Mutating a minibinder against a PAAR domain-containing protein

The surface this binder covers is a short strand near the target's C-terminus, together with neighboring loops that mix hydrophobic and polar side chains. The target is a PAAR domain-containing protein, possibly just one domain of it, and the binder has 92 residues. All structures and binding outcomes here come from computation, with no experimental measurement behind them.

Target sequence: MKAAILIGDKTDHGGVVTQVDQTFIIDGKAVHVAGMQHFCPKCRTIVTAIAGSQSLIINNKAMIVAGDKASCGATFISTQNLLVRE

Starting binder: DIHIVLPRRFSEEFRRDPEAFLRFFSRNLDNLDRLVERGELSEKKKQSFLDIMAHILFNYRRQGKDTPEARRLLRRFKRVAKKHGYDDWRLR

Predicted complex (target, then binder):
């Protein structure tokens, strides 16, 4: 089970999700979607979220889940389990 | 223990099998009602659950499945949403 990624969630490179779609809230926190960016401290660059599948589309962009990758290869890590994908 | 589980290829699977989508959506509405009756959801989590469901139904209908069955499900969902103080433009 792979949970949706929300604001404040991190990557295994220490990046922090700061861009989110405010129209989709899970337990008080908005979701991260494909094409959104954050700073990767390990790679010292701005990176882009890449969806591993297009399970749920929000405003024409796929929702990011745990295990999905940033453009630098970092892996997103979830903190919630209300909305998950198989 | 409370979660909504999407199939790996949600858009593809439920587009091909509308009856499976109706069962999926109805089961999650029944789960919401049960959890509310038992006092197991905070107000915030209840609103989040409803918002997730609204998004799921909106996305399904927009992908060409605005069938009479989906419209009946929308009417049922609107009643449940109103009962719990939830409103969103996706329900209109």
């Amino acid at each position: 089970m792979k949970a949706a990624i929300l604001i404040g969630d991190k990557t295994d490179h220490g990046g922090v999700v700061t861009q989110v779609d405010q129209t989709f809230i899970i337990d008080g926190k908005a979701v991260h979607v494909a094409g959104m960016q954050h700073f990767c401290p390990k790679c010292r660059t701005i990176v882009t979220a890449i969806a591993g599948s297009q399970s749920l589309i929000i405003n024409n962009k796929a929702m990011i889940v745990a295990g999905d990758k940033a453009s630098c290869g970092a892996t997103f890590i979830s903190t919630q389990n209300l909305l998950v994908r198989e | 223990d409370i979660h909504i589980v999407l199939p790996r290829r949600f858009s593809e699977e439920f587009r091909r099998d509308p009856e499976a989508f109706l069962r999926f959506f109805s089961r999650n509405l029944d789960n919401l009602d049960r959890l509310v009756e038992r006092g197991e959801l905070s107000e915030k989590k209840k609103q989040s659950f409803l918002d997730i469901m609204a998004h799921i139904l909106f996305n399904y209908r927009r992908q060409g499945k605005d069938t009479p069955e989906a419209r009946r499900l929308l009417r049922r969902f609107k009643r449940v949403a109103k009962k719990h103080g939830y409103d969103d433009w996706r329900l209109r």

In the starting model, the binder's Ile4 and Leu6 pair through their backbones with the target's Leu82, Val84 and Glu86. Phe10, in the binder's first helix, rests on target Ser55, while its third helix lays Ile52 and His55 against target Phe24. Each mutant is made from the current lead, meaning the best design so far, and compared with it. Mutations always refer to the binder.

Leu6 to Gly, Pro7 to Ser and Asp51 to Trp together give a large predicted loss, with no reliable docking, so the starting design remains the lead. Leu6 normally packs against the target's Leu56, Leu83 and Arg85, whereas Pro7 and Asp51 only graze the target. Glycine would remove that packing and loosen the strand, though the three mutations can't be separated.

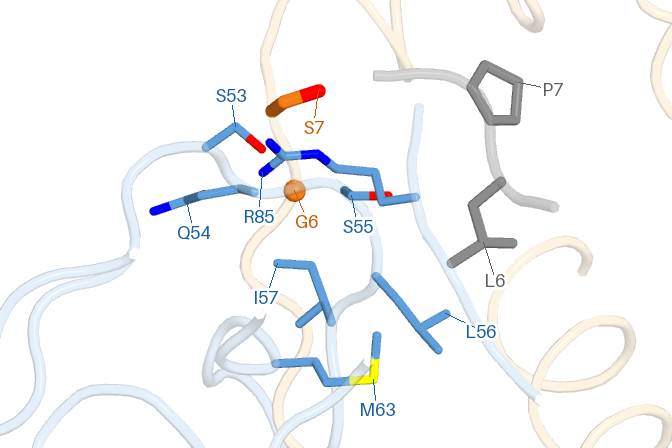
Leu6 to Gly and Pro7 to Ser overlaid on the earlier pose near target Ser55, Leu56 and Arg85, with old side chains gray, new ones orange and target residues blue. In every panel, a dashed line is a polar contact in that particular model; some don't hold up in repeat predictions, and the text doesn't count them.

Asp33 to Ile is predicted to bind much better and becomes the current lead. Neither side chain at this second-helix position makes lasting contact with the target. Elsewhere, binder Phe49 gains packing on target Leu82, His55 on target Ile25, and Asp1 hydrogen bonds to target Asn81. Val5 loses target Glu86, and Arg8 loses its bond to target Ser53. Isoleucine may settle the binder's own fold, but that is an inference.

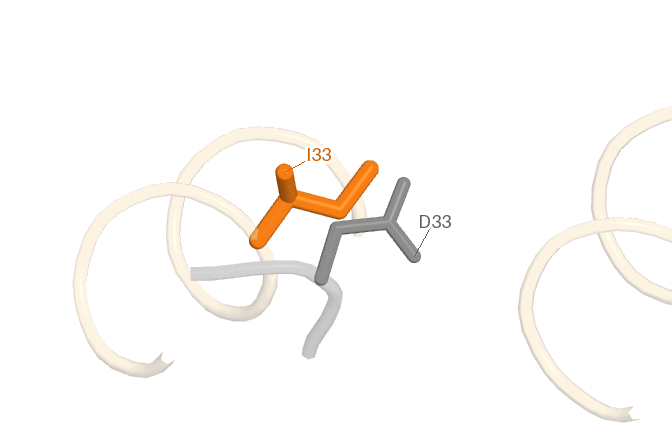
Asp33 to Ile, with no target residue near enough to draw.

Combining Ile56 to Leu, Arg62 to Gln and Arg90 to Glu yields a predicted gain, and all three carry forward. Where the isoleucine only brushed the target, the leucine packs against target Phe24 and Leu56, perhaps because branching farther from the backbone suits that hydrophobic patch. The arginines' hydrogen bonds disappear, as do those from binder Asp1, His55 and Gln63, while Val5 regains target Glu86. No single mutation can take the credit.

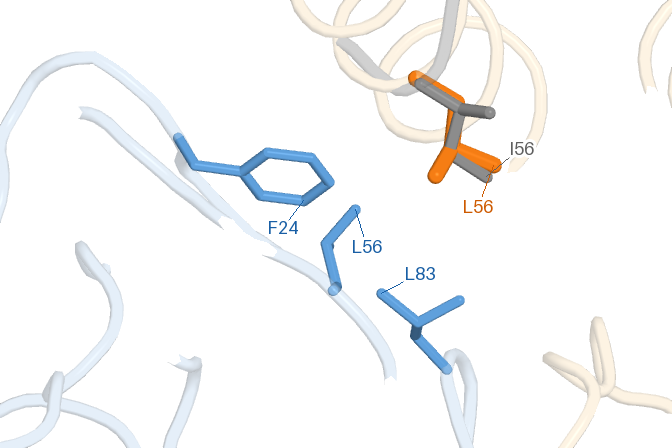
Ile56 to Leu beside target Phe24, Leu56 and Leu83.

Ser48 to Pro is expected to hurt and is dropped. The serine hydrogen bonds to target Asp27, while proline merely packs against Asp27 and Leu82. A hydroxyl is a natural partner for a carboxylate, and proline may also strain the third helix.

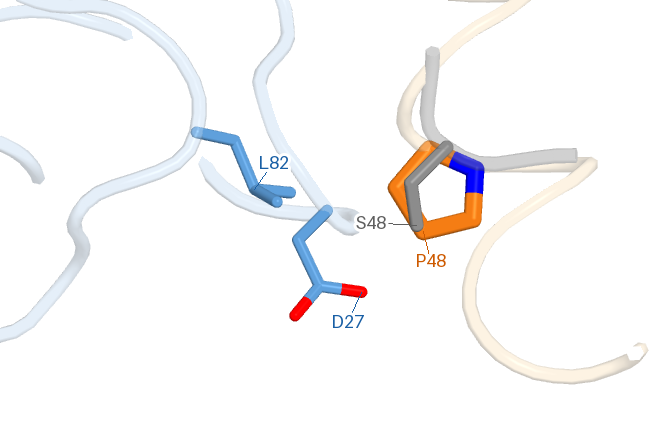
Ser48 to Pro beside target Asp27 and Leu82.

With Ile52 to Val, the predicted loss is large and the binder has no dependable placement. Ile52 sits against the target's Ile26, Leu82 and Leu83. Valine is just one carbon smaller, which suggests that this hydrophobic spot needs to be filled closely.

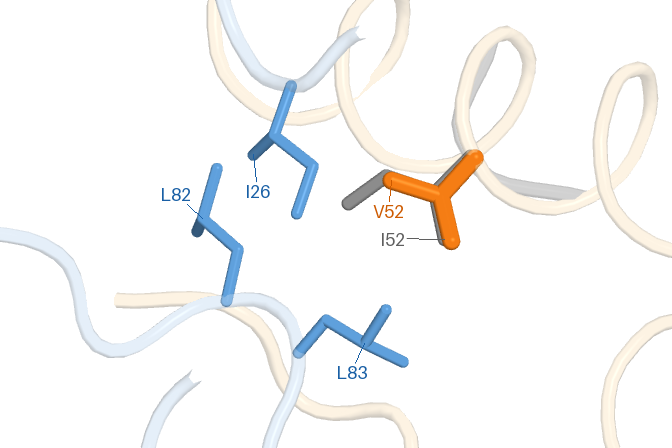
Ile52 to Val overlaid on the earlier pose, with target Ile26, Leu82 and Leu83.

Arg8 to Pro is predicted to bind far worse, leaving the binding mode uncertain. Arg8 lies in the loop after the binder's strand, close to the like charge of target Arg85. Removing that repulsion sounds attractive, but proline also restricts the backbone and removes its NH, which this loop may not accommodate.

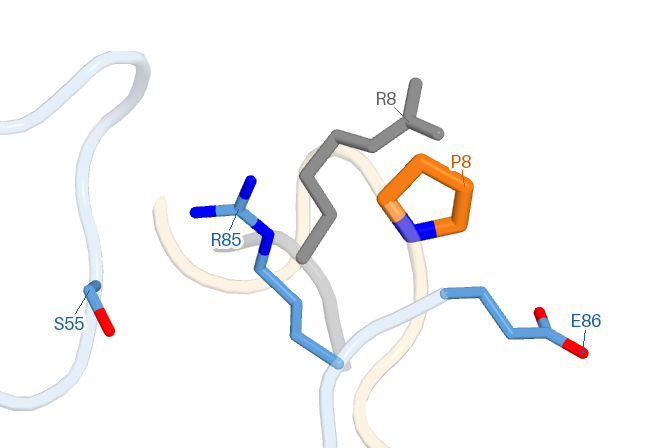
Arg8 to Pro near target Ser55, Arg85 and Glu86.

A mutant carrying Leu6 to Thr, Arg9 to Val and Phe49 to Asp shows a large predicted loss and no convincing complex. Arg9 hardly meets the target, but Leu6 covers target Leu56 and Leu83, and Phe49 covers target Leu82. Putting smaller polar or charged groups against those leucines is a plausible cause, though neither swap is isolated.

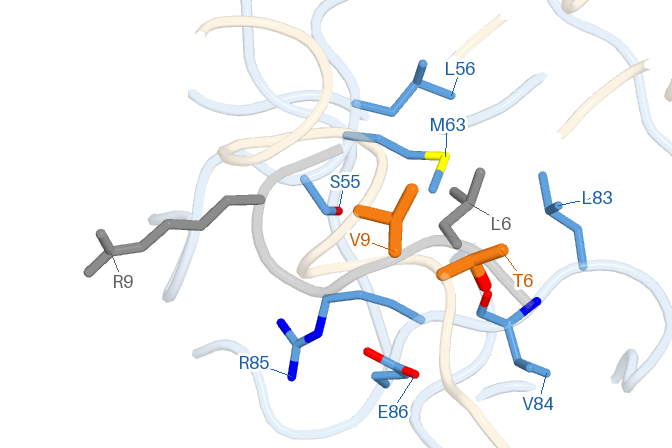
Leu6 to Thr and Arg9 to Val overlaid on the earlier pose, with target Ser55, Leu56, Leu83 and Arg85.

Phe10 to His is expected to hurt badly, and the docking becomes unreliable. In the lead, Phe10 packs on target Ser55 and Leu56 and shares a backbone hydrogen bond with Ser55. Histidine keeps a flat ring, but a smaller and more polar one, so hydrophobic bulk seems to matter here.

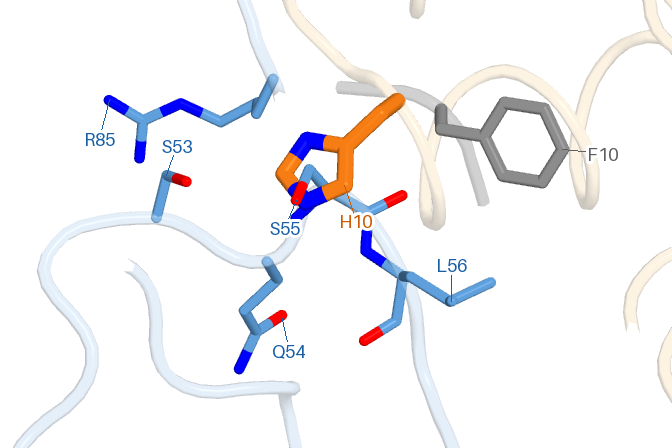
Phe10 to His overlaid on the earlier pose, with target Ser55, Leu56 and Arg85.

Making Leu6 to Gly, Phe10 to Leu and Leu56 to Ala at once brings a large predicted loss, without a trustworthy bound model. All three original side chains touch the target's own Leu56, and binder Leu56 also meets target Phe24. Shrinking them together probably hollows out a shared hydrophobic cluster, but says little about any one swap.

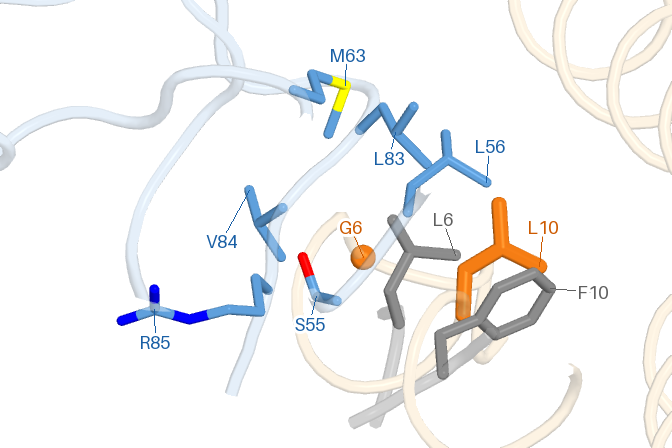
Leu6 to Gly and Phe10 to Leu overlaid on the earlier pose, with target Ser55, Leu56 and Leu83.

Arg8 to Lys with Phe14 to Trp is predicted to bind better, making this the current lead. Lysine is still positive but only skims target Arg85 and its surroundings, so the close pairing of like charges is gone. Position 14, in the first helix, has no stable target contact either way. Binder His3 trades packing on target Leu82 for a hydrogen bond to the backbone of target Asn81. Less repulsion could explain the result, as could tryptophan acting within the binder.

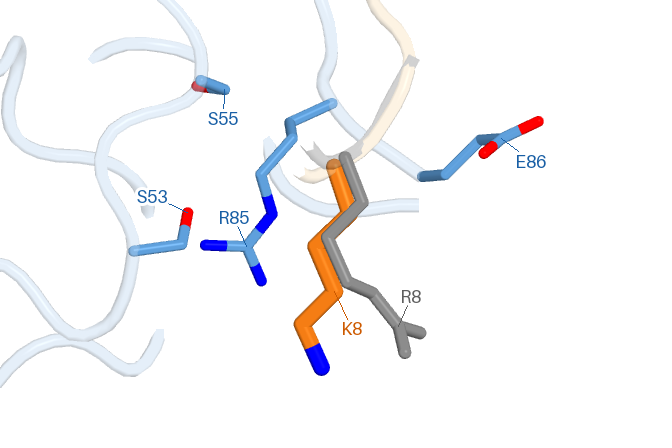
Arg8 to Lys near target Ser53, Ser55, Arg85 and Glu86.

For Lys45 to Trp, the result is a large predicted loss with no settled pose. Lys45 is in the third helix and has no persistent target contact, so lost contacts don't explain this. A bulky ring might crowd the nearby interface or disturb the binder itself.

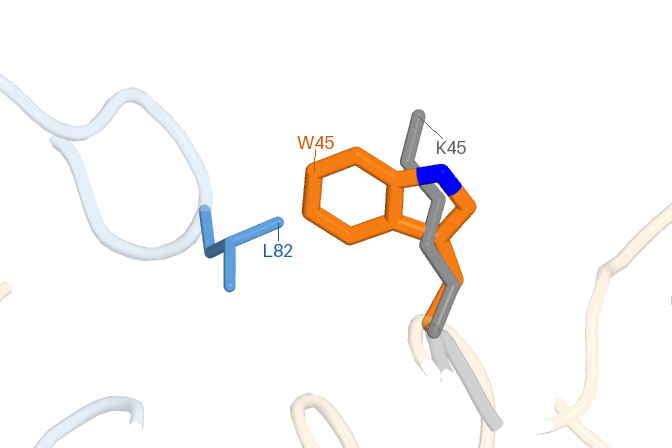
Lys45 to Trp overlaid on the earlier pose, with target Leu82.

His55 to Thr plus Gly64 to Asn is predicted to bind much worse. Threonine still packs on target Phe24, and loop position 64 stays off the target. Binder Asn59 picks up Phe24 and His3 picks up target Leu82, but binder Leu56 loses target Leu56. A shifted third helix might be responsible, and either mutation could contribute.

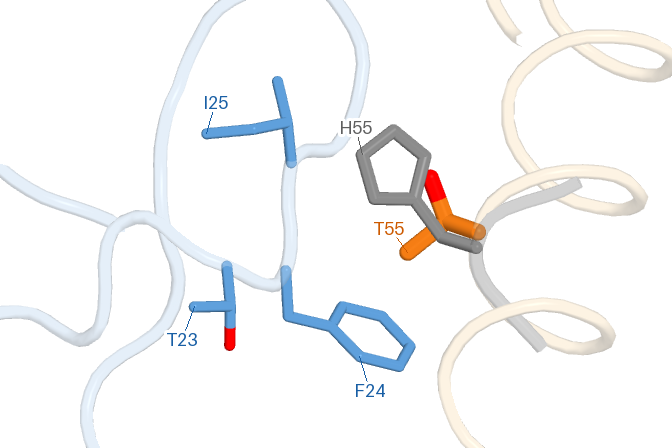
His55 to Thr beside target Thr23, Phe24 and Ile25.

Asp1 to Thr comes out as a large predicted loss, and the binder can't be placed with confidence. This terminal aspartate makes only glancing contact with target Asn81 in the lead. The mutation removes a negative charge, but the contacts don't account for so big an effect.

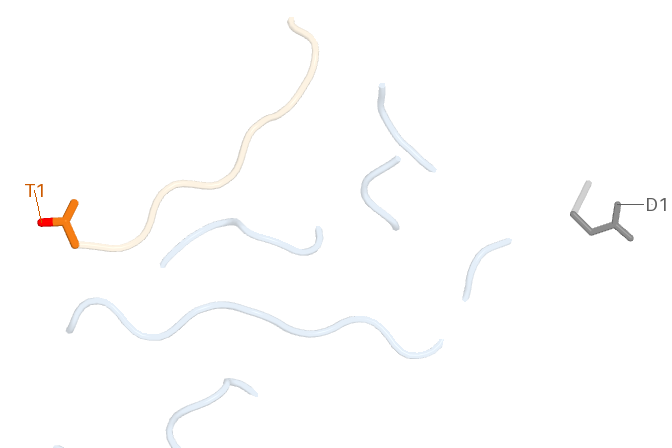
Asp1 to Thr overlaid on the earlier pose, with no target residue close enough to draw.

Arg15 to Tyr is expected to hurt considerably. The arginine, in the first helix, lightly touches target Ile57, and tyrosine finds no steady partner. Binder His3 gains packing on target Leu82 and Lys8 gains a backbone hydrogen bond to target Glu86, but Ser11 stops packing on Ile57. That hints at a poorer fit of this helix against the target loop.

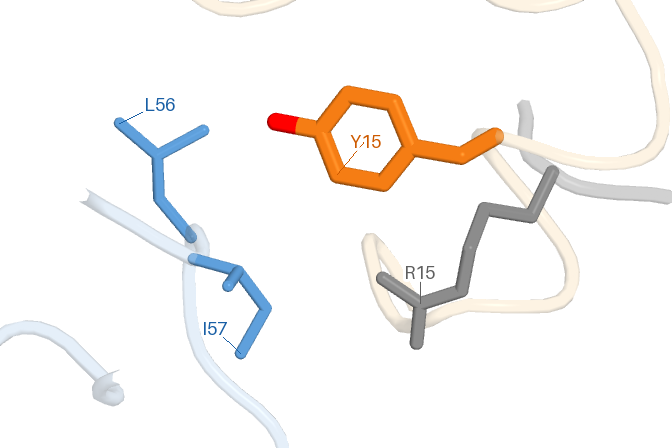
Arg15 to Tyr near target Leu56 and Ile57.

Pairing Lys45 to Trp with Glu90 to Arg gives a large predicted loss and no credible docking. Neither position holds onto the target in the lead. Restoring the original arginine evidently doesn't offset the tryptophan, which produces a similar result alone.

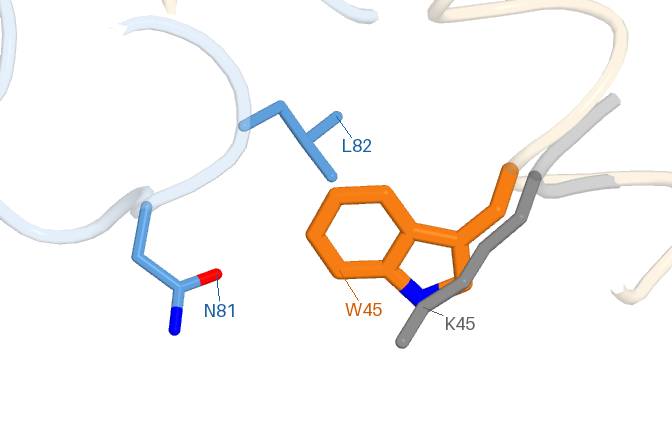
Lys45 to Trp overlaid on the earlier pose, with target Asn81 and Leu82.

Ser11 to Lys is predicted to bind far worse, with no well-defined complex. Ser11 hydrogen bonds to the backbone of target Ser55 and Ile57 and packs against Ile57. A small hydroxyl can tuck in against a loop's backbone, whereas a long, charged lysine probably can't fit there.

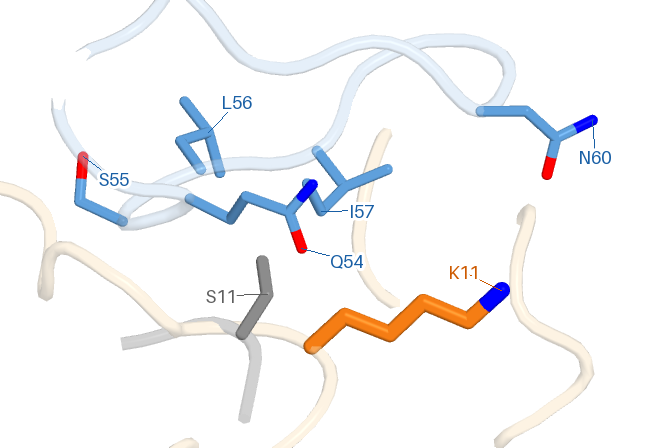
Ser11 to Lys overlaid on the earlier pose, with target Ser55, Leu56 and Ile57.

His3 to Gln, His55 to Thr and His84 to Tyr add up to a large predicted loss. Glutamine keeps the hydrogen bond to target Asn81 and the packing on target Val84, but no longer packs on Asn81. Threonine still touches target Phe24, and binder position 84 stays away from the target. Binder Leu6 gains target Arg85, while binder Leu56 again loses target Leu56. Both Thr55 mutants share that lost contact, which casts suspicion on threonine without isolating it.

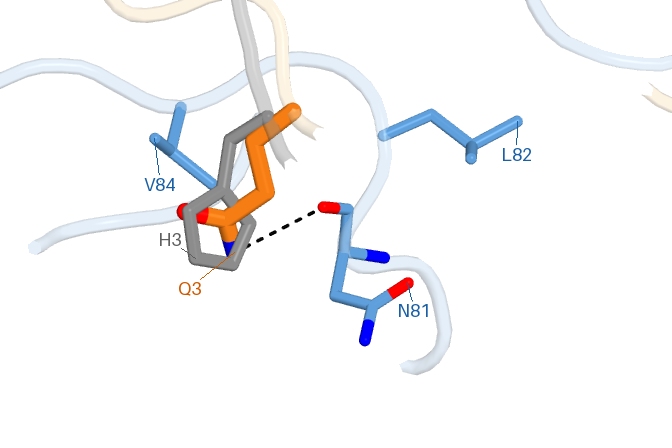
His3 to Gln beside target Asn81, Leu82 and Val84.

His3 to Gln alongside Lys45 to Trp is expected to hurt severely, and no reliable pose emerges. His3 contacts target Asn81 and Val84 in the lead, while Lys45 has no regular partner on the target. Since the tryptophan alone has a similar effect, this tells us little about glutamine.

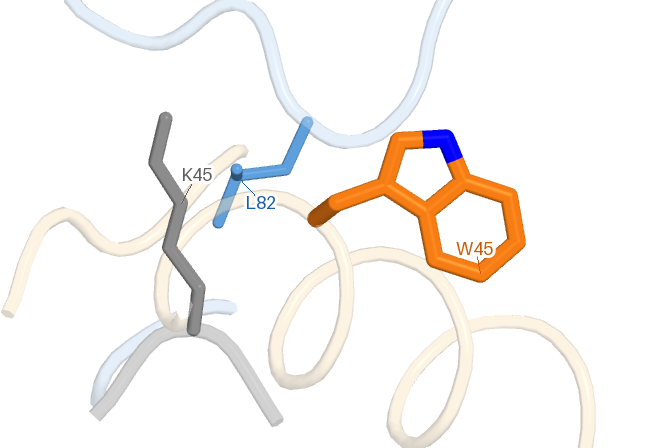
Lys45 to Trp overlaid on the earlier pose, next to target Leu82.

The best design overall carries Asp33 to Ile, Ile56 to Leu, Arg62 to Gln, Arg90 to Glu, Arg8 to Lys and Phe14 to Trp. It is predicted to bind far better than the starting design, and its interface is modelled with confidence.

Final binder: DIHIVLPKRFSEEWRRDPEAFLRFFSRNLDNLIRLVERGELSEKKKQSFLDIMAHLLFNYRQQGKDTPEARRLLRRFKRVAKKHGYDDWELR

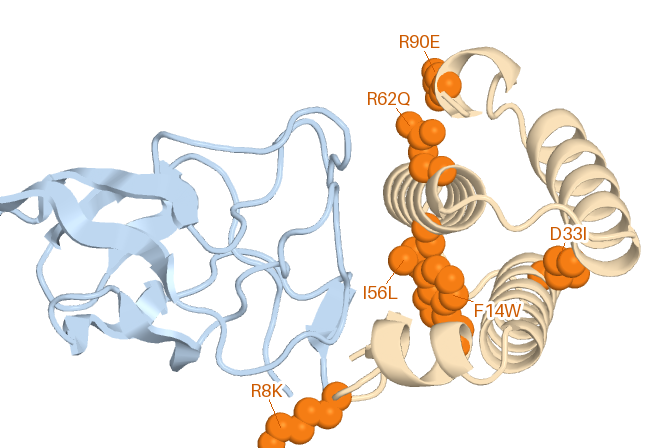
The whole final complex, with the target pale blue, the binder pale orange and side chains that differ from the start as orange spheres.

The predictions favor a binder that pairs its strand, through Ile4 and Leu6, with the target's Leu82, Val84 and Glu86, and covers the surrounding hydrophobic surface with closely fitting side chains. That means Ile52 against target Ile26, Leu82 and Leu83, and Phe10 against target Ser55 and Leu56. Leu6, Phe49, His55 and Leu56 complete the binder's cover of the target leucines and Phe24, though they are only ever mutated in combinations. At the polar edges, the models prefer small hydroxyls, with Ser11 at the backbone of target Ser55 and Ile57, and Ser48 at target Asp27.

The predictions argue against shrinking the hydrophobic side chains or making them polar, and against proline at binder positions 8 or 48, lysine at 11, tyrosine at 15 and tryptophan at 45. They also favor keeping Asp1 and having isoleucine at 33, so residues with little or no target contact deserve attention too.